Target, the protein archease from Thermodesulfobacteriota: MKRYEFIKHTADIGIKVYGKDKKSLFLNAAYAFFALITDLKTVTPKKEIKLEVKGQDLEDLFFNWLDELLFLFDTKGFVGCEITIEKLEQKKILAKIKGENFNPQKHPLNACIKAVTYHNFKVNHIDDRFQAQVIFDI

Starting binder, a 72-residue minibinder: MSRDTRVKIRFLRHYIRGRREGIADDEYFRRKLELSPKNMLSEESREELEEILEEVRKGPVETAEEILKELE

Predicted complex (target, then binder):
Amino acid sequence: MKRYEFIKHTADIGIKVYGKDKKSLFLNAAYAFFALITDLKTVTPKKEIKLEVKGQDLEDLFFNWLDELLFLFDTKGFVGCEITIEKLEQKKILAKIKGENFNPQKHPLNACIKAVTYHNFKVNHIDDRFQAQVIFDI
Amino acid sequence: MSRDTRVKIRFLRHYIRGRREGIADDEYFRRKLELSPKNMLSEESREELEEILEEVRKGPVETAEEILKELE
């Protein structure tokens, strides 16, 4: 089963994410996000960040999850390569992410993301599977 | 809950944490407000968030915490 794919046509940059359940959807979204920014193969799990993200419902939580990852990159330069979802509830996700700070001498910068957007934003539950689409502002 | 309110909550959560942990300053958050799409954040809410960033009597972080508690 495909985990994610990039949206890179016309002026749109984003991700399509697939999961057999909610946990795998969020896990695959985090990998897709960091893989959009840099080459994951260049990232070493030197340090660990624990995070808690809250939302009002599944769509809000999914949006806030990606926005939190963007915030960590913007403020700390953090890029993750090893993600563990410790707990996923209706309104909360607890996770650990191993990675390192972005180093332009080591890590290619594949995309500069300004924002997670609601443009064509979707989180769907179809045939007992999950899929999501997110377009980023660059 | 409206999209506008969700955007305000998200901004305030990041603002409070960014300031308390010392990982982002007010300039970062002012730029985030300037870059926010107008169709995602009402002009009223944008003005409210800008006023929070300029609050000197109570402090902007303490004011953000009070408002966040009311929205959550």
């Amino acid at each position: 089963m495909k985990r994610y794919e990039f949206i890179k046509h016309t002026a749109d940059i984003g991700i399509k994410v697939y999961g057999k359940d909610k946990k795998s959807l969020f896990l695959n979204a985090a990998y897709a996000f960091f893989a959009l920014i840099t080459d994951l193969k260049t990232v070493t799990p030197k340090k660990e960040i624990k995070l808690e993200v809250k939302g009002q419902d599944l769509e809000d939580l999914f949006f806030n999850w990606l926005d939190e990852l963007l915030f960590l990159f913007d403020t700390k330069g953090f890029v993750g390569c090893e993600i563990t979802i410790e707990k996923l509830e209706q309104k909360k996700i607890l996770a650990k992410i191993k990675g390192e700070n972005f180093n332009p001498q080591k890590h290619p910068l594949n995309a500069c993301i300004k924002a997670v957007t609601y443009h064509n934003f979707k989180v769907n539950h179809i045939d007992d599977r999950f899929q999501a689409q997110v377009i980023f502002d660059i | 809950m409206s999209r506008d309110t969700r955007v305000k909550i998200r901004f305030l959560r990041h603002y409070i944490r960014g300031r308390r942990e010392g990982i982002a300053d007010d300039e970062y958050f002012r730029r985030k407000l300037e870059l926010s799409p107008k169709n995602m954040l009402s002009e009223e809410s944008r003005e409210e968030l800008e006023e929070i960033l300029e609050e000197v009597r109570k402090g902007p972080v303490e004011t953000a915490e009070e408002i966040l508690k009311e929205l959550e």

The site combines a helical stretch of the target, including acidic D60, D67, E68 and D74 and aromatic F71, with a neighboring strand and loop running from K114 to Y118. The binder approaches mainly with its first two helices. All structures and outcomes here come from computation, not experiment. Each round is compared with the parent sequence, the best design up to that point.

## Round 1: Y28N

Y28, in binder helix 2, lies against target F71, D74 and T75 and hydrogen-bonds to D74. Y28N is predicted to bind far more loosely than the parent sequence. No reliable bound arrangement emerges. Asparagine can hydrogen-bond, but probably lacks the reach and broad surface of tyrosine.

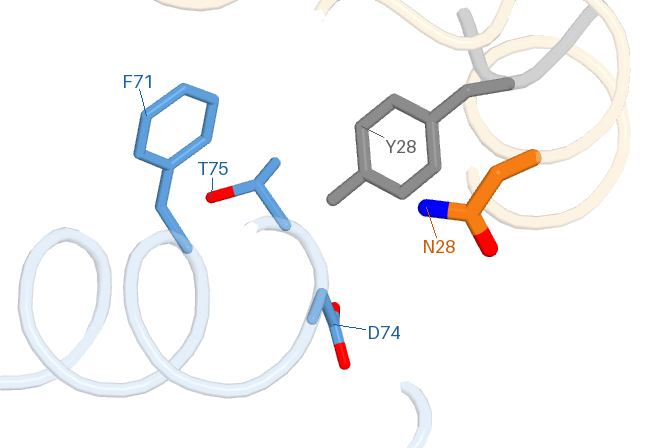
Y28N with target F71, D74 and T75, showing the old side chain in gray, the new in orange and target residues in blue. Here and below, any dashes link polar atoms that lie close in one sampled model; the discussion ignores those that don't recur across predictions.

## Round 2: K8L

K8, in binder helix 1, has no lasting contact with the target. In the model, K8L neither helps nor hurts binding and is dropped. Leucine also stays clear, although binder E21 gains a salt bridge to target K76.

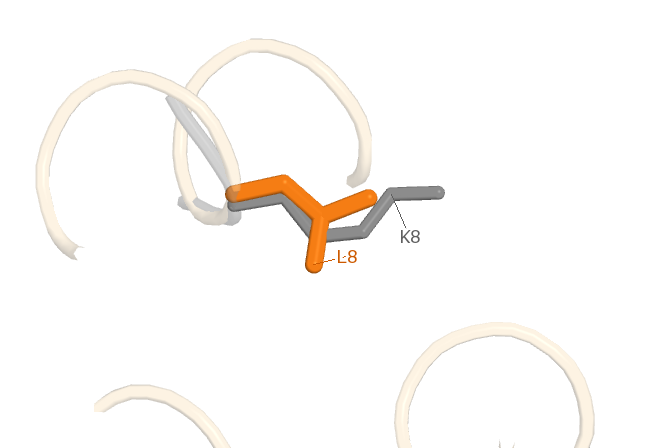
K8L, with no target residue near enough to draw.

## Round 3: K58E

K58 sits in binder helix 3, off the interface. The predicted binding of K58E is judged better, and it becomes the parent sequence. Glutamate makes no contact either, and binder R13 loses its hydrogen bond to the target's K54 backbone. The contacts do not explain the gain.

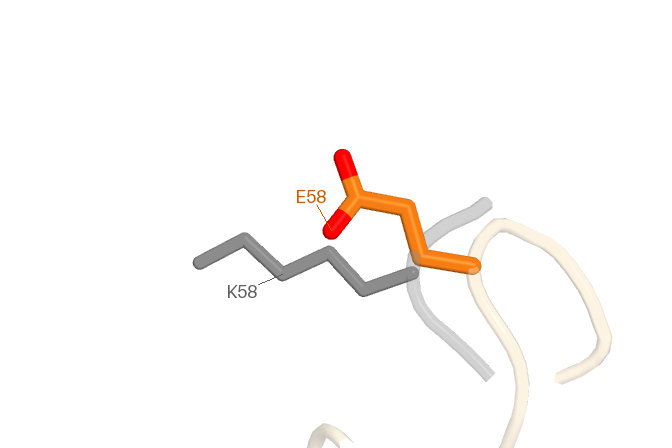
K58E, with no target residue close by.

## Round 4: N39Q

N39, in binder helix 2, does not consistently touch the target. N39Q brings a computed loss in affinity and is set aside. Glutamine finds no partner, and the E21 bridge to target K76 appears again, leaving the loss unexplained.

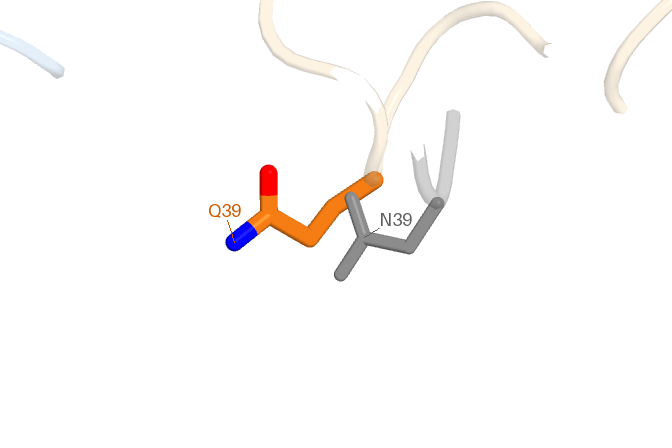
N39Q, with no target residue in drawing range.

## Round 5: F29W

F29, in binder helix 2, rests against target F71. F29W leaves the modelled hold on the target much looser and is rejected. Tryptophan still meets F71, but binder Y28 loses its F71 contact and D74 hydrogen bond, and binder K32 loses its bond to the target's K114 backbone. The larger ring probably displaces its neighbors.

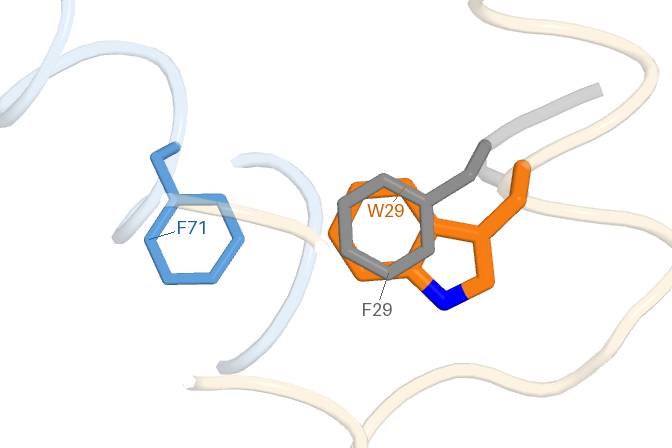
F29W beside target F71.

## Round 6: R10V

R10, in binder helix 1, forms a salt bridge with target D60, lies along F63 and D67, and hydrogen-bonds to N64 and Y118. With R10V, predicted binding falls sharply. The model cannot place this binder with confidence. Short, uncharged valine presumably cannot stand in for arginine on this acidic surface.

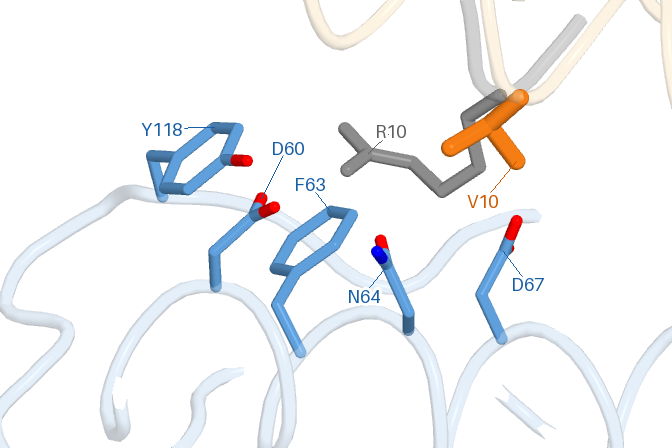
R10V with target D60, F63, N64, D67 and Y118.

## Round 7: E48R and L53F

E48 and L53 both belong to binder helix 3, and neither engages the target. The double variant is predicted to be on par with the parent sequence, which stays. Neither new side chain reaches the target.

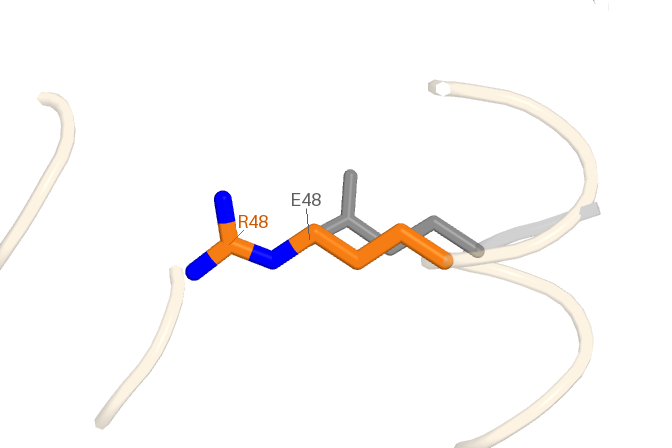
E48R, with no target residue nearby.

## Round 8: F29M

This replacement returns to binder F29, the ring against target F71. F29M greatly hurts computed binding and is discarded. No dependable complex is found. Flexible methionine and bulky tryptophan both fare poorly, suggesting that phenylalanine's size and shape matter beyond simple hydrophobicity.

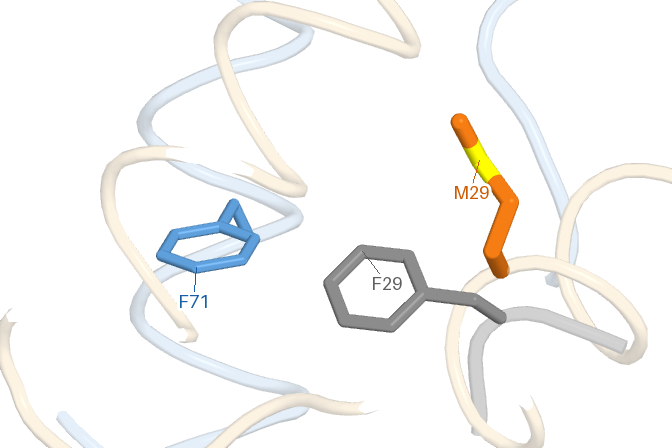
F29M beside target F71.

## Round 9: R6A

R6, in binder helix 1, forms salt bridges with target D57 and D60. The modelled binding of R6A is judged far worse, so arginine stays. Alanine only grazes D60 and Y118, and binder L35 loses contact with target K114. Removing the charge pairing is the likely cause.

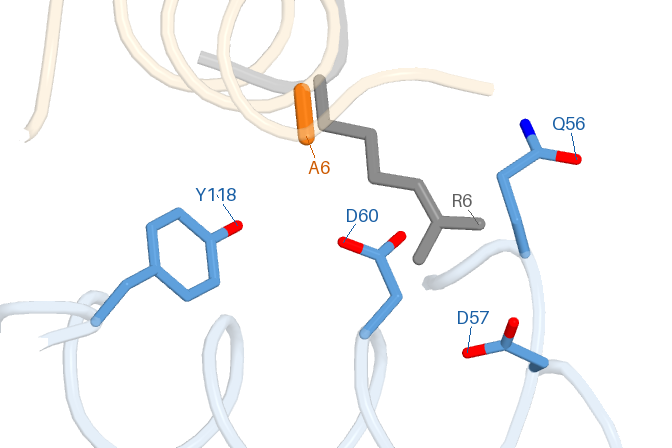
R6A with target Q56, D57, D60 and Y118.

## Round 10: H14R

H14, in binder helix 1, nestles against target D67 and F71 and hydrogen-bonds to E68. H14R shows a large predicted loss in affinity and is not kept. Its placement on the target becomes uncertain. Despite the acidic surroundings, arginine may be too long for a space that suits a compact ring.

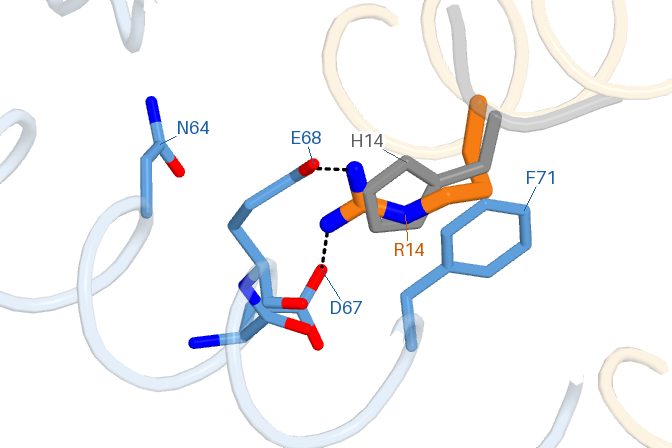
H14R with target N64, D67, E68 and F71.

## Round 11: R17K and L53F

R17, in binder helix 1, pairs with target E68 and touches F71, while L53 in helix 3 is off the interface. Together the replacements tighten the modelled hold, and both are carried forward.

K17 retains arginine's contacts, and F53 makes none. Binder H14 settles against target E68 and E21 bridges to K76, while binder M40 leaves Y118. Lysine may give its neighbors more room, but neither replacement is tested alone, so neither can take the credit.

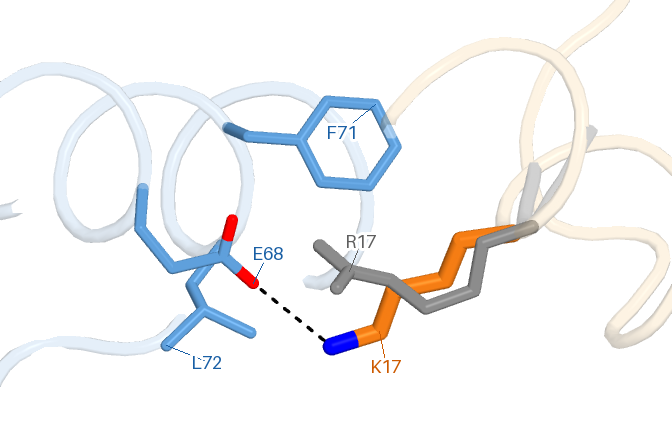
R17K with target E68, F71 and L72.

## Round 12: N39Q

In the current parent sequence, binder N39 touches target Y118. Per the model, N39Q moves binding upward, and it is adopted.

Glutamine hydrogen-bonds to the target's V116 backbone and lies against T117. Binder E34 and S36 gain hydrogen bonds to target K114 and D137 respectively, and M40 returns to Y118. The contrast with round 4 suggests that glutamine's extra length pays only once this segment sits near the target.

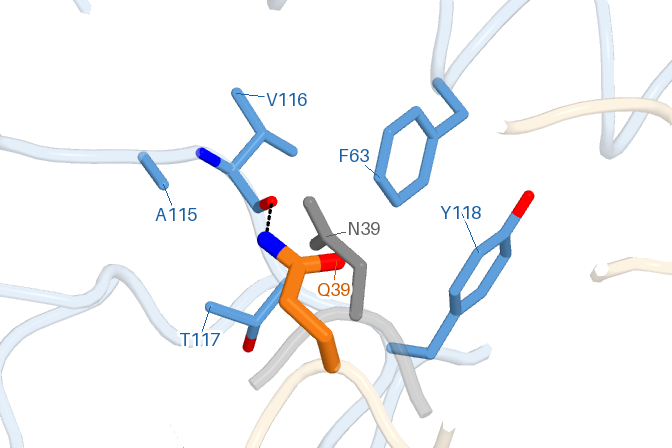
N39Q with target F63, A115, V116, T117 and Y118.

## Round 13: K38E

K38, in binder helix 2, now forms a salt bridge with target D12, touches T117 and H119, and hydrogen-bonds to the backbone at A11, Y118 and H119. K38E is expected to bind more loosely, and lysine is retained. Glutamate makes no lasting contact, and binder E34 loses its bond to target K114. Nearby target aspartates probably repel the new negative charge.

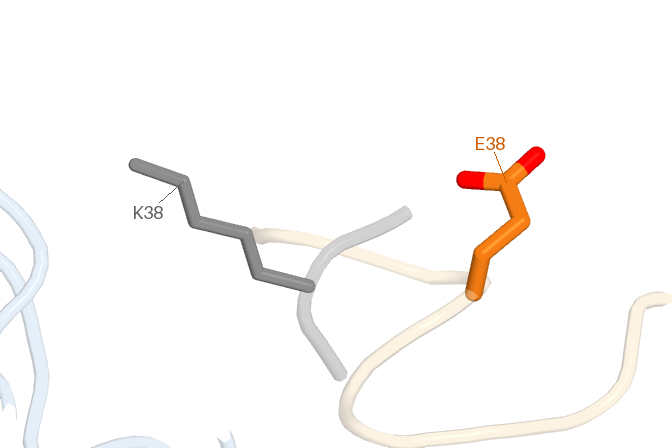
K38E, with the old binder laid onto the new pose and no target residue close enough to draw.

## Round 14: P37Q

P37, in binder helix 2, has no regular partner on the target. P37Q helps predicted binding and enters the parent sequence.

Glutamine has no partner either, but binder L35 now meets target K114 and A115, and K38 bridges to D137. The hydrogen bonds gained by E34 and S36 are lost, as is R10's packing against target N64. Removing proline's backbone constraint may let the segment settle differently.

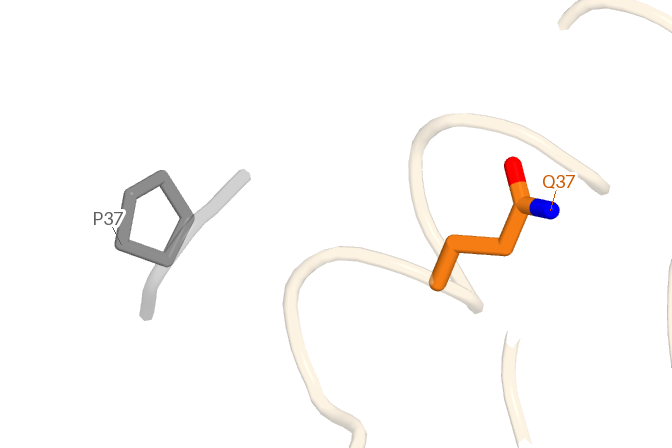
P37Q, with the old binder laid onto the new pose and no target residue in range.

## Round 15: M1Q

M1, at the binder's tip, touches target Q56. The computed binding of M1Q is judged equivalent, so methionine remains. Glutamine keeps the contact, which apparently needs no hydrophobic side chain.

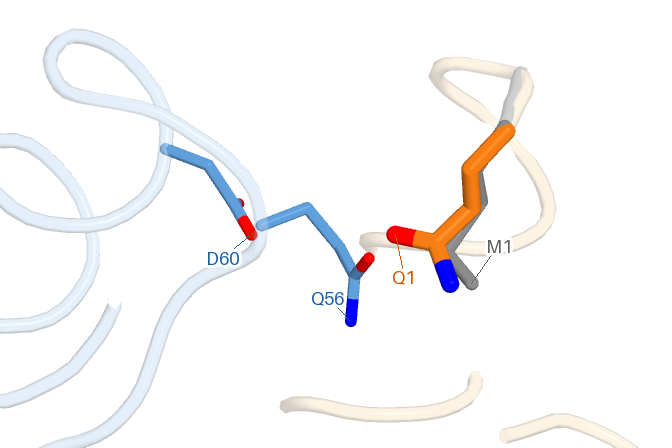
M1Q with target Q56 and D60.

## Round 16: R3I

R3, in binder helix 1, leans on target Y118. R3I gives essentially no change in predicted affinity and is not adopted. Isoleucine meets the same ring, suggesting that charge matters little here.

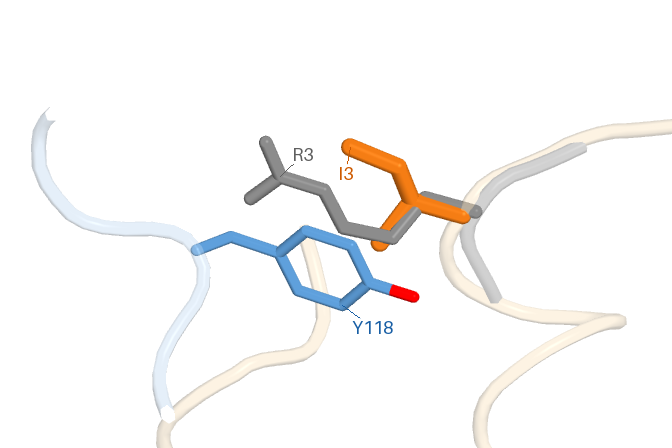
R3I beside target Y118.

## Round 17: L35E

L35, in binder helix 2, lies against target K114 and A115. L35E leaves the modelled hold about as it was, so leucine stays. Glutamate keeps these contacts but approaches negatively charged D137, while binder H14 gains a hydrogen bond to target D67. Small gains and penalties may cancel.

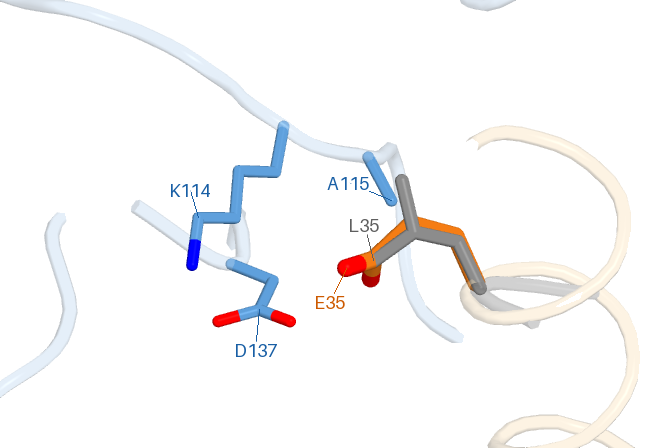
L35E with target K114, A115 and D137.

## What the target wants

The best design is that of round 14, which carries R17K, P37Q, N39Q, L53F and K58E and is predicted to bind far better than the start.

Final sequence: MSRDTRVKIRFLRHYIKGRREGIADDEYFRRKLELSQKQMLSEESREELEEIFEEVREGPVETAEEILKELE

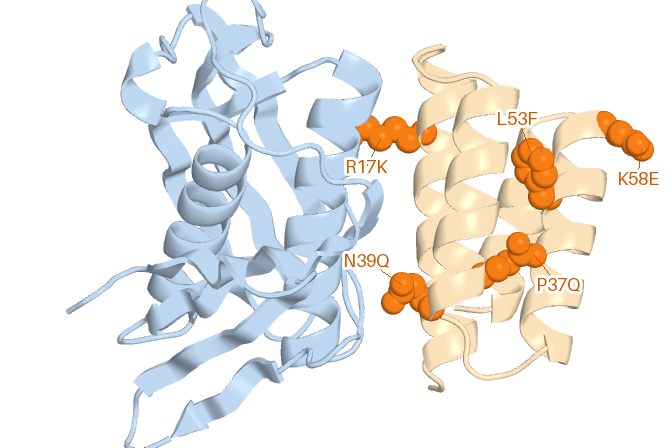
The final complex, with the target pale blue, the binder pale orange and side chains changed from the start as orange spheres.

The predictions favor long, positive side chains facing the target's acids: binder R6 and R10 toward D57 and D60, K17 toward E68, K32 toward D74 and K38 toward D137. Around target F71, they favor well-fitted rings, namely binder H14, Y28 and F29. Near target V116 to Y118, they favor glutamine at binder position 39 in the later background, followed by glutamine in place of proline at 37.

Binder positions 1, 3 and 35 tolerate the replacements tried. The changes to avoid are shortening R6, R10 or Y28, putting arginine at 14, swapping F29 for tryptophan or methionine, and reversing the charge at 38.